# Reading a binder one mutation at a time: a gluconate 2-dehydrogenase subunit 3 family protein

The target is a gluconate 2-dehydrogenase subunit 3 family protein from a Chloroflexota bacterium.

Target sequence: MSKNQEHIDKSKLSLLKKVMNILIPEVDDLPSAGLLITDEKILELLYKYNKYFSSYNKFINAIRLDPNCRASGGFESLDYENKEIVLKELEQNIPEIFNNILEMTLLAYYSNNKVLDRINWKRKTLQPEGWELEKFNPKILDKIKLREPFWKEI

Starting binder: MEWREKRKYFDALAMIVFDLADQGYSKEEIREAVEEPIEELAEELVEESDEDEEQKEIYKATFKERMRAVADDIIEIIEENPERFRR

Computed backbone of the complex, before any changes:
């Protein structure tokens, strides 16, 4: 067990997962990110990347000190609309920290097997020899943009 | 709702990386191949901005760097889960 694992308590992970539920809400049969992503995956990313570990601690502190969160008894006590207001304010006020949390959430989400199954990804391992690269075709972007986003648009 | 807008560009990048991996490109080939899509995605994002051209270039450069980092991390996820990505 790593030393960092001993310094991360369940209340901080629980709070982070409540935020992740707002960043990536449920869609169809996929639960929201905080319900889908495991504690083990979050800890893996926090241990692997100093930027995520540093931002995680600063982000948790910022939420706990937020006036709306303090007035309500915590982020979890807020309704959905007020949770979004808090997160929007954090995105504006501490954008580098917020962006690191968002990126970590996306990485953890896309590493999840249910998410990969939902996007119907069937893959071979990366090949060491590789194939000749095709030039990027802008129509690939058009195809991807036409696929219905599995996160619902707001 | 800035994070929701950014998310769709990162989702598009993820799909591109997974599609290239499915086609059998190597890690280094994927890194090279995503540079053009990253440029296109970043240009699309900043084009919706009311910022002047200088600020757009700064924002674009920052966004491209974050996209490169995410692409590298996705490639590592693919390498760490080879049985998941076999046909």
């Amino acid at each position: 067990m790593s030393k960092n694992q001993e310094h991360i308590d369940k209340s901080k992970l629980s709070l982070l997962k409540k935020v992740m539920n707002i960043l990536i809400p449920e869609v169809d049969d996929l639960p929201s990110a905080g319900l889908l992503i495991t504690d083990e995956k979050i800890l893996e990313l926090l241990y692997k990347y100093n930027k995520y570990f540093s931002s995680y601690n600063k982000f948790i502190n910022a939420i706990r000190l937020d006036p709306n969160c303090r007035a309500s008894g915590g982020f979890e006590s807020l309704d959905y609309e007020n949770k979004e207001i808090v997160l929007k304010e954090l995105e504006q006020n501490i954008p580098e920290i917020f962006n690191n949390i968002l990126e970590m959430t996306l990485l953890a989400y896309y590493s999840n097997n249910k998410v990969l199954d939902r996007i119907n990804w069937k893959r071979k391992t990366l090949q060491p020899e590789g194939w000749e690269l095709e030039k990027f075709n802008p129509k690939i972007l058009d195809k991807i943009k036409l696929r219905e986003p599995f996160w619902k648009e707001i | 709702m800035e994070w929701r807008e950014k998310r769709k560009y990162f989702d598009a990048l993820a799909m591109i990386v997974f599609d290239l991996a499915d086609q059998g490109y190597s890690k280094e080939e994927i890194r090279e191949a995503v540079e053009e899509p990253i440029e296109e995605l970043a240009e699309e994002l900043v084009e919706e901005s009311d910022e002047d051209e200088e600020q757009k270039e700064i924002y674009k450069a920052t966004f491209k760097e974050r996209m490169r980092a995410v692409a590298d991390d996705i490639i590592e996820i693919i390498e760490e889960n080879p049985e998941r990505f076999r046909r």

Everything below is computed, not measured: the complexes are predicted structures, and each mutant's effect on binding is judged from scores on those structures, so whether any design really binds is unknown.

## Alanine for Asp11, tyrosine for Arg87

Q: What is the expected affinity change for the mutant with alanine in place of Asp11 and tyrosine in place of Arg87?

A: None to speak of, by prediction, so both original residues stay. Asp11, on the binder's helix 1, hydrogen-bonds to the target's Tyr110 and packs on its Trp151; alanine keeps only packing on Tyr110. Arg87, at the binder's tail, packs on target Lys124, while tyrosine holds no steady contact. The pose shifts, and binder Phe10 gains packing on target Leu107 and Tyr110, which may offset the losses.

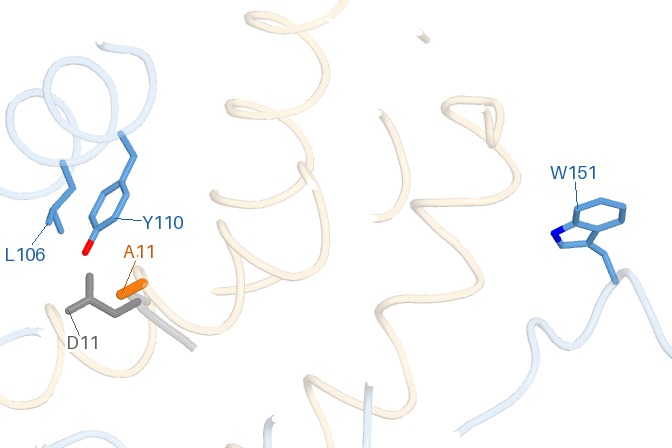
Alanine in place of Asp11, with the old side chain gray, the new one orange and the target's Leu106, Tyr110 and Trp151 blue. Only one of the repeated predictions is pictured each time, with dashes for its possible hydrogen bonds; a bond that most other predictions lack is treated as absent in the text.

## Tryptophan for Phe10, glutamate for Phe85

Q: Verdict on tryptophan in place of Phe10 together with glutamate in place of Phe85?

A: Detrimental, the model predicts, and neither is kept. Phe10, on helix 1, packs on target Leu106, and so does tryptophan. Phe85, in the tail loop, packs on target Leu116, but glutamate makes no steady contact. A charged side chain probably suits that greasy leucine poorly, though the pair of mutations is not separated here.

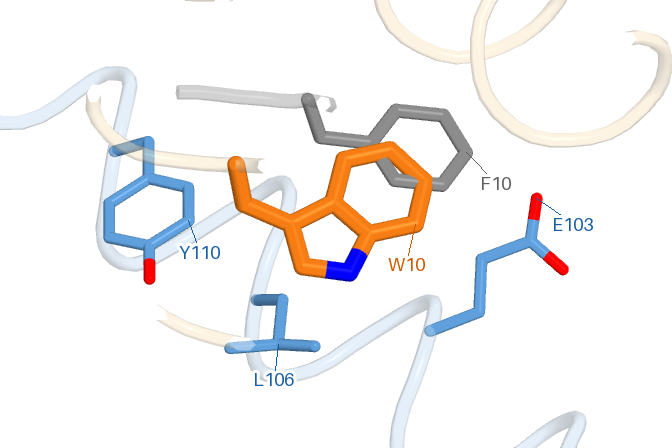
Tryptophan in place of Phe10, near the target's Glu103, Leu106 and Tyr110.

## Phenylalanine for Tyr25, threonine for Asp73

Q: I was wondering whether you might tell me if phenylalanine in place of Tyr25, with threonine in place of Asp73, makes this a weaker binder of the target.

A: Not weaker, just equivalent, as modelled; the best design so far is unchanged. Tyr25, in the loop after helix 1, packs on target Leu133, and phenylalanine loses that. Asp73, on helix 3, hydrogen-bonds to target Tyr49 and packs on Tyr49 and Leu107; threonine keeps only Leu107. These contacts seem to count for little in the prediction.

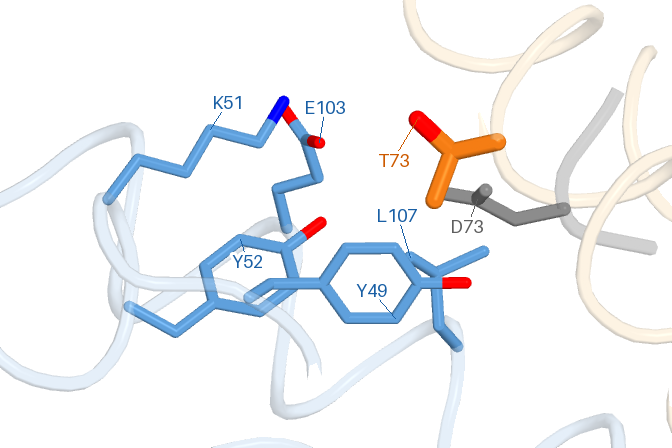
Threonine in place of Asp73, near the target's Tyr49, Lys51, Tyr52, Glu103 and Leu107.

## Tyrosine for Phe18, tryptophan for Arg84

Q: What would you expect if tyrosine in place of Phe18 and tryptophan in place of Arg84 were applied to the binder and then tested against the target?

A: Expect weaker binding, likely; the prediction is plainly worse, and both mutations are dropped. Phe18, on helix 1, packs on target Leu116, Ile119 and Arg123, but tyrosine finds no steady contact. Arg84, in the tail loop, forms a salt bridge with target Asp117 and hydrogen-bonds to Asn113; tryptophan merely grazes Asn113 and Leu116. Having no charge to pair with Asp117 may be part of the loss.

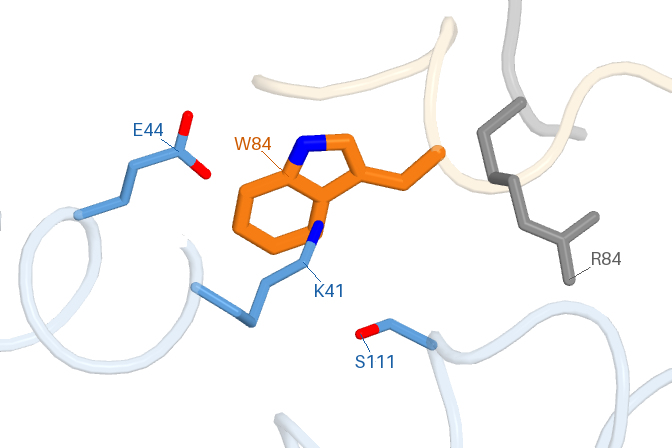
Tryptophan in place of Arg84, with the old binder laid onto the new pose, near the target's Lys41, Glu44 and Ser111.

## Glutamine for Glu29, leucine for Ile77

Q: Does the mutant with glutamine in place of Glu29 and leucine in place of Ile77 bind the target less well than the best design so far?

A: No, just as well, by prediction, so nothing is carried forward. Glu29, on helix 2, packs on target Leu133, and glutamine does not. Ile77, on helix 3, packs on target Ser111, as does leucine. Leucine and isoleucine are alike in size and greasiness, which fits the flat result.

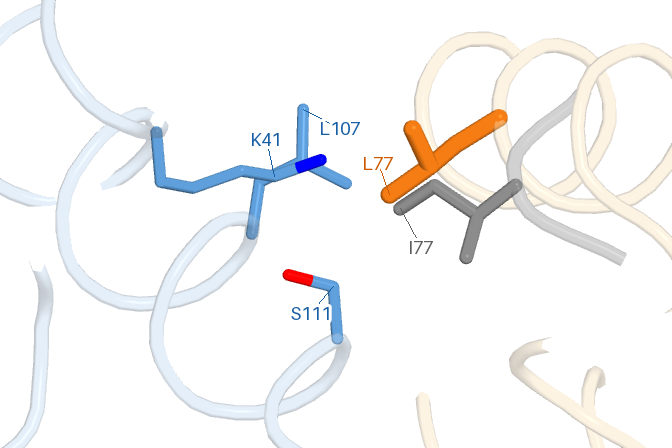
Leucine in place of Ile77, near the target's Lys41, Leu107 and Ser111.

## Glutamate for Phe10, glycine for Ala21

Q: What is the expected affinity change for the mutant with glutamate in place of Phe10 and glycine in place of Ala21?

A: A large decrease, the model predicts, and both mutations are rejected. Phe10 packs on target Leu106; Ala21, further along helix 1, has no steady target contact. With the mutations in, the prediction settles on no dependable placement of the binder, so the new contacts cannot be read. A negative charge facing greasy Leu106 is a likely cause, but glycine's share is unknown.

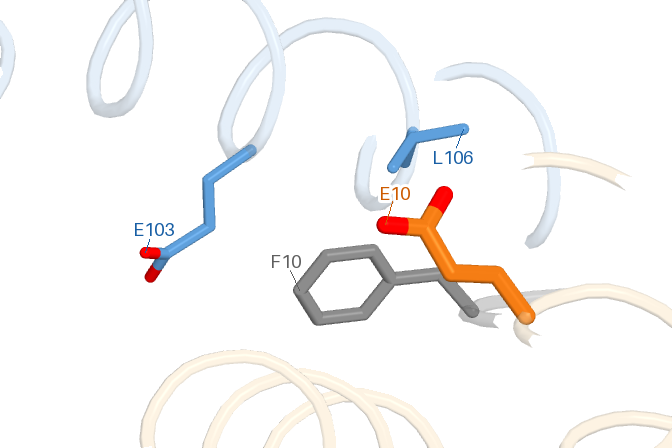
Glutamate in place of Phe10, near the target's Glu103 and Leu106.

## Proline for Ala12, glutamate for Arg86

Q: Verdict on proline in place of Ala12 with glutamate in place of Arg86?

A: Detrimental, as predicted, so the best design so far stands. Ala12, within helix 1, only brushes target Ile144; proline only brushes Trp151. Position 86, in the tail, has no steady contact before or after. The pose shifts, and Phe18, Asp73 and Ile77 each lose a target contact. Proline fits badly inside a helix, which may be the reason.

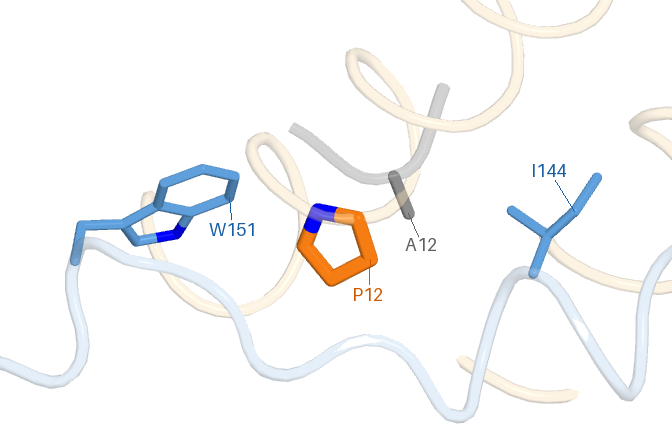
Proline in place of Ala12, near the target's Ile144 and Trp151.

## Valine for Glu2, glutamate for Ala14

Q: I was wondering whether you might tell me if valine in place of Glu2, with glutamate in place of Ala14, makes this a weaker binder of the target.

A: Yes, a weaker binder, by prediction; neither mutation is kept. Glu2, at the start of helix 1, packs on target Glu91 despite the like charge, whereas valine lightly touches Lys88 and Glu91. At position 14, both alanine and glutamate pack on target Tyr110. Removing the like charge at position 2 brings no visible benefit, and the contacts at these two sites do not explain the drop.

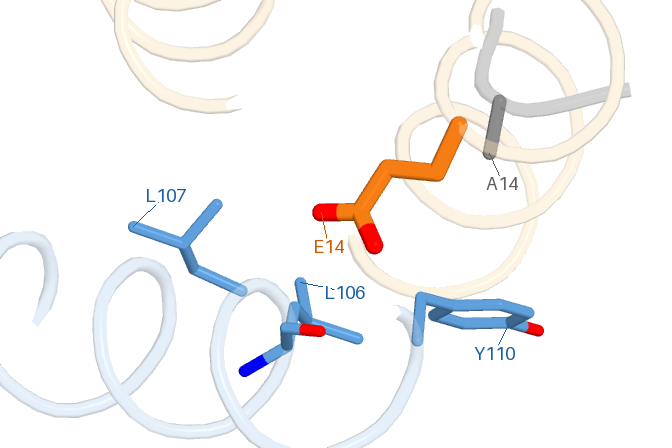
Glutamate in place of Ala14, near the target's Leu106, Leu107 and Tyr110.

## Arginine for Phe18, isoleucine for Ser26, leucine for Glu76

Q: What would you expect if arginine in place of Phe18, isoleucine in place of Ser26 and leucine in place of Glu76 were applied to the binder and then tested against the target?

A: Expect weaker binding, likely; all three are dropped. Arg18 swaps Phe18's greasy packing for hydrogen bonds to target Asn120 and the backbone of Leu116, but lies near the target's Arg123. Position 26, in a loop, has no steady contact either way. Glu76, on helix 3, loses a salt bridge with target Lys48 and a hydrogen bond to Tyr49. Repulsion between Arg18 and Arg123 may contribute.

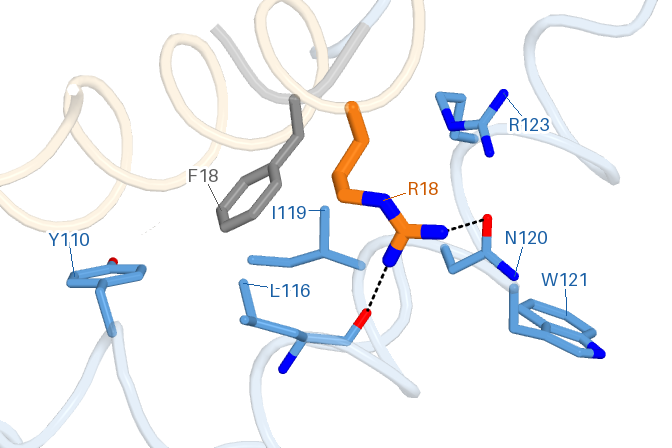
Arginine in place of Phe18, near the target's Tyr110, Leu116, Ile119, Asn120, Trp121 and Arg123.

## Asparagine for Trp3, phenylalanine for Ala12

Q: Does the mutant with asparagine in place of Trp3 and phenylalanine in place of Ala12 bind the target less well than the best design so far?

A: Yes, less well, the model predicts, so Trp3 and Ala12 remain. Trp3, early in helix 1, packs on target Leu23, Leu87, Lys88, Glu91 and Phe98. Asparagine packs on Ile22 and Leu23 and hydrogen-bonds to Glu84. Phe12 does gain packing on target Ile144 and Phe150. Small, polar asparagine probably cannot cover what the broad tryptophan covers.

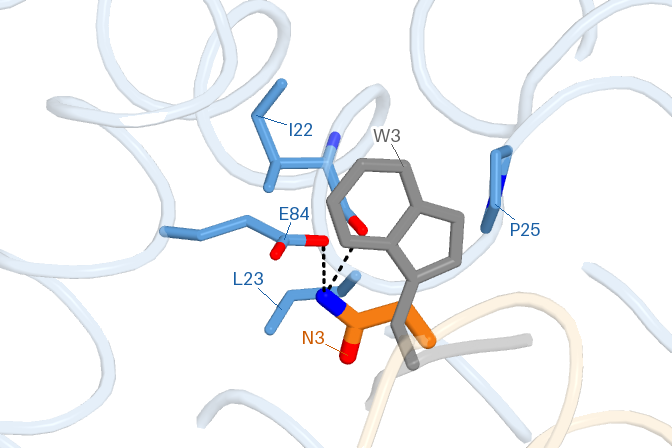
Asparagine in place of Trp3, with the old binder laid onto the new pose, near the target's Ile22, Leu23, Pro25 and Glu84.

## Arginine for Glu40, arginine for Leu41

Q: What is the expected affinity change for the mutant with arginine in place of both Glu40 and Leu41?

A: None to speak of, as modelled, and the original pair stays. Both residues sit on helix 2 and pack on target Leu141. Arg40 instead forms a salt bridge with target Glu134, and Arg41 packs on Trp131. The new charge pairing may make up for the lost packing.

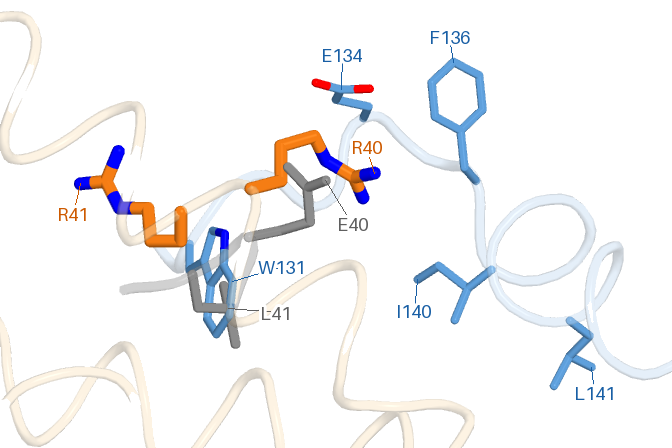
Arginine in place of Glu40 and of Leu41, near the target's Trp131, Glu134, Phe136, Ile140 and Leu141.

## Alanine for Arg7, lysine for Ile74

Q: Verdict on alanine in place of Arg7 and lysine in place of Ile74?

A: Detrimental, by prediction; neither is carried forward. Arg7, on helix 1, packs on target Ile24, Leu106 and Trp151, while alanine scarcely reaches Leu106. Ile74, on helix 3, has a faint contact with target Leu107, and lysine an equally faint one with Tyr110. Alanine is probably too short for position 7, though lysine 74 may share the blame.

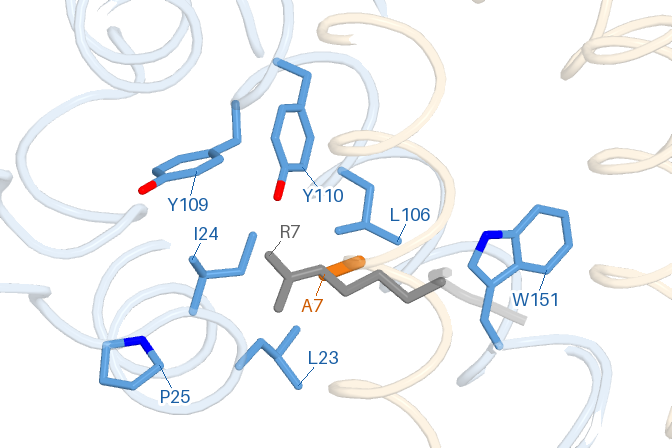
Alanine in place of Arg7, near the target's Leu23, Ile24, Pro25, Leu106, Tyr109, Tyr110 and Trp151.

## Proline for Met1, lysine for Arg7, tyrosine for Arg87

Q: I was wondering whether you might tell me if proline in place of Met1, lysine in place of Arg7 and tyrosine in place of Arg87 make this a weaker binder of the target.

A: Not weaker; far stronger, in fact, by prediction. All three mutations carry forward. Met1, at the binder's very start, lightly touches target Lys88, and proline makes no steady contact. Lys7 keeps the packing on target Ile24 and Leu106 but gives up Trp151. Tyr87 again holds nothing steadily. These contacts only shrink, so they do not explain the gain, and no mutation can be singled out.

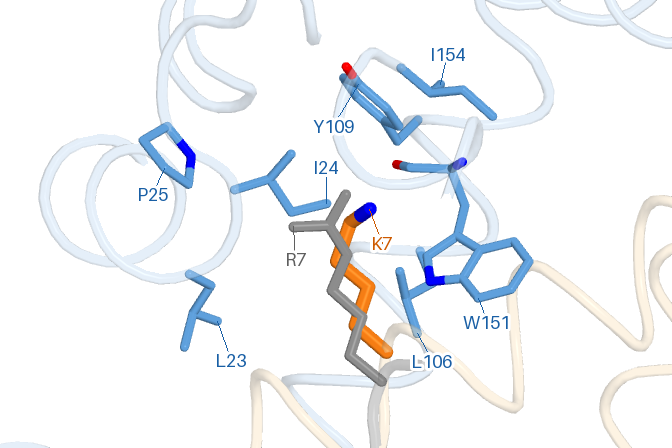
Lysine in place of Arg7, near the target's Leu23, Ile24, Pro25, Leu106, Tyr109, Trp151 and Ile154.

## Phenylalanine for Leu41, threonine for Asp73

Q: What would you expect if phenylalanine in place of Leu41 and threonine in place of Asp73 were applied to the binder and then tested against the target?

A: Expect stronger binding, probably; both mutations join the best design so far. Leu41 now only grazes target Leu141, and phenylalanine has no steady contact. Asp73 gives up its hydrogen bond to target Tyr49, and Thr73 packs on Ser111. The pose shifts: Ala14 gains target Ile119 and Val70 gains Tyr110. This extra greasy packing may help, but which mutation brings it is unclear.

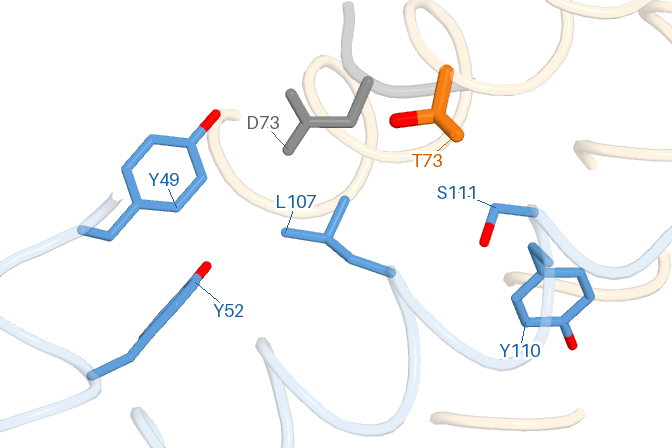
Threonine in place of Asp73, near the target's Tyr49, Tyr52, Leu107, Tyr110 and Ser111.

## Leucine for Phe10, valine for Ile74

Q: Does the mutant with leucine in place of Phe10 and valine in place of Ile74 bind the target less well than the best design so far?

A: Yes, far less well, the model predicts, and both are rejected. Phe10 now packs on target Leu106 and Tyr110; leucine keeps only Leu106. Ile74 now packs on Tyr110 and Leu116, and valine loses both. Each replacement is smaller, which likely leaves Tyr110 less well covered.

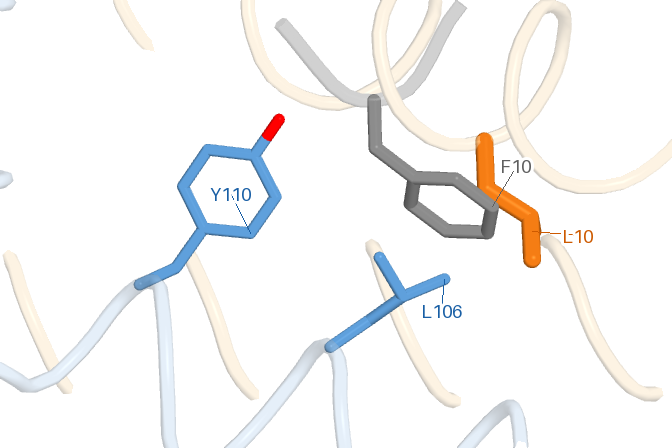
Leucine in place of Phe10, near the target's Leu106 and Tyr110.

## Leucine for Phe18, isoleucine for Glu29

Q: What is the expected affinity change for the mutant with leucine in place of Phe18 and isoleucine in place of Glu29?

A: An increase, by prediction, and both mutations carry forward. Leu18 keeps Phe18's packing on target Ile119 and Asn120 but drops Leu116 and Arg123. Glu29 has no steady contact, whereas isoleucine packs on target Ile144. Nearby, Glu32 gains a salt bridge with target Arg147. Greasy Ile29 meeting greasy Ile144 is a plausible source of the gain, though not an isolated one.

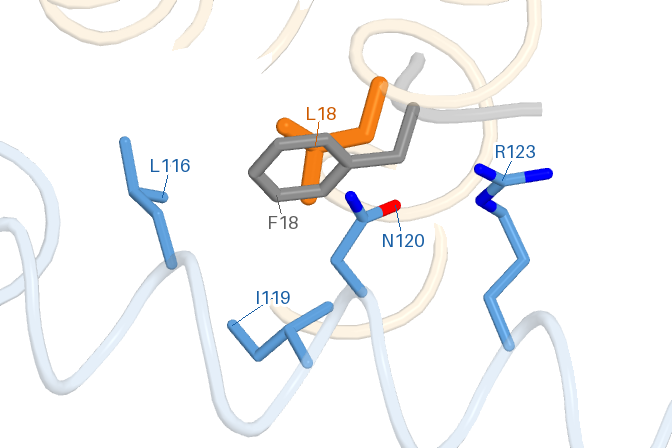
Leucine in place of Phe18, near the target's Leu116, Ile119, Asn120 and Arg123.

## Arginine for Phe10, methionine for Arg66, phenylalanine for Val70

Q: Verdict on arginine in place of Phe10, methionine in place of Arg66 and phenylalanine in place of Val70?

A: Strongly detrimental, as predicted; none is kept. Arg10 holds target Leu106 but loses Tyr110. Arg66, on helix 3, has a salt bridge with target Glu103, while methionine just grazes Asn99 and Leu102. At position 70, valine and phenylalanine both pack on Leu106 and Tyr110. Uncharged methionine cannot pair with Glu103, a likely part of the loss.

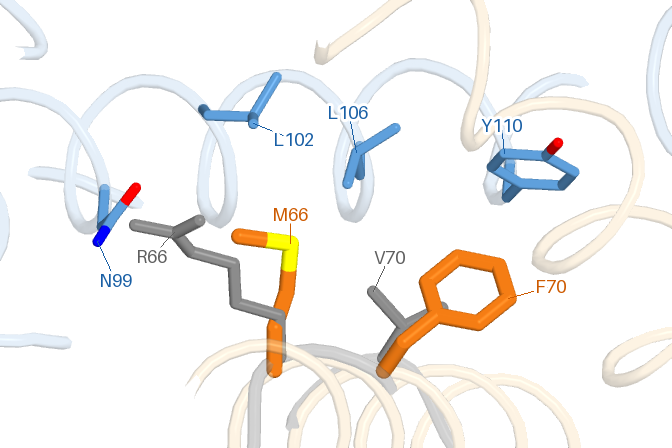
Methionine in place of Arg66 and phenylalanine in place of Val70, with the old binder laid onto the new pose, near the target's Asn99, Leu102, Leu106 and Tyr110.

## Arginine for Glu2, leucine for Ala33

Q: I was wondering whether you might tell me if arginine in place of Glu2, with leucine in place of Ala33, makes this a weaker binder of the target.

A: Yes, a weaker binder, by prediction, so both mutations are dropped. Glu2 sits near the like-charged target Glu91, yet Arg2 makes no steady contact with it. Ala33, on helix 2, lightly touches target Ile140 and Ile144, and leucine loses both. The pose shifts, and Trp3 loses its hydrogen bonds to target Leu23 and Glu91. Why is not clear from the two sites themselves.

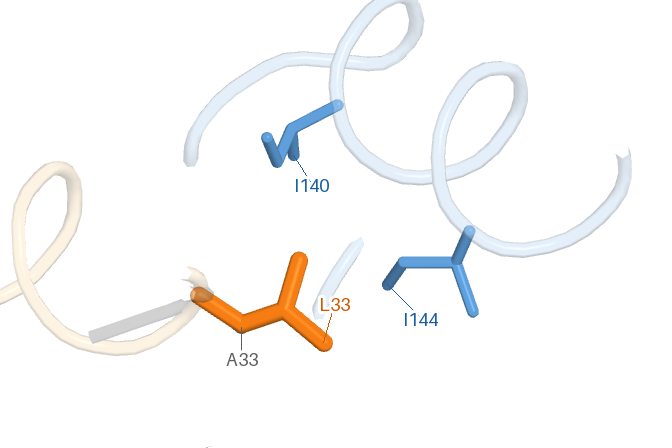
Leucine in place of Ala33, near the target's Ile140 and Ile144.

## The best design overall

The best design overall is the mutant that added Leu18 and Ile29, on top of Pro1, Lys7, Phe41, Thr73 and Tyr87. It is predicted to bind far better than the starting binder.

Final binder: PEWREKKKYFDALAMIVLDLADQGYSKEIIREAVEEPIEEFAEELVEESDEDEEQKEIYKATFKERMRAVADTIIEIIEENPERFRY

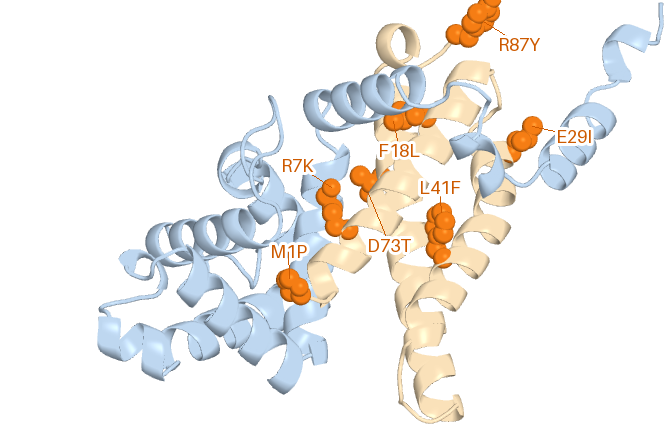
The whole final complex, with the target pale blue, the binder pale orange and the side chains that differ from the start shown as orange spheres.

## What this target wants from a binder

The predictions favor a helix 1 that carries much of the interface. Position 3 wants a broad aromatic: Trp3 covers target Leu23, Leu87, Phe98 and Leu102, and asparagine comes with a loss. Position 10 wants phenylalanine against target Leu106 and Tyr110; tryptophan, glutamate, leucine and arginine all fare worse, though always beside another mutation. Position 7 favors a long, positively charged side chain over alanine. Position 18 favors a greasy one: leucine arrives with a gain, tyrosine and arginine with losses.

On helix 3, Ile74 suits target Tyr110 and Leu116, and Arg66 pairs with target Glu103. In the tail, Arg84 pairs with target Asp117. On helix 2, isoleucine at position 29 looks favorable beside target Ile144. Positions 41 and 73 tolerate change.

The predictions advise against charge at position 10, proline within helix 1, and giving up the positive charges that face Glu103 and Asp117. They also favor leaving Glu2 alone, although its nearness to Glu91 looks unfavorable. Since nearly every lesson comes from mutations made together, each is a lead to test singly, not a rule.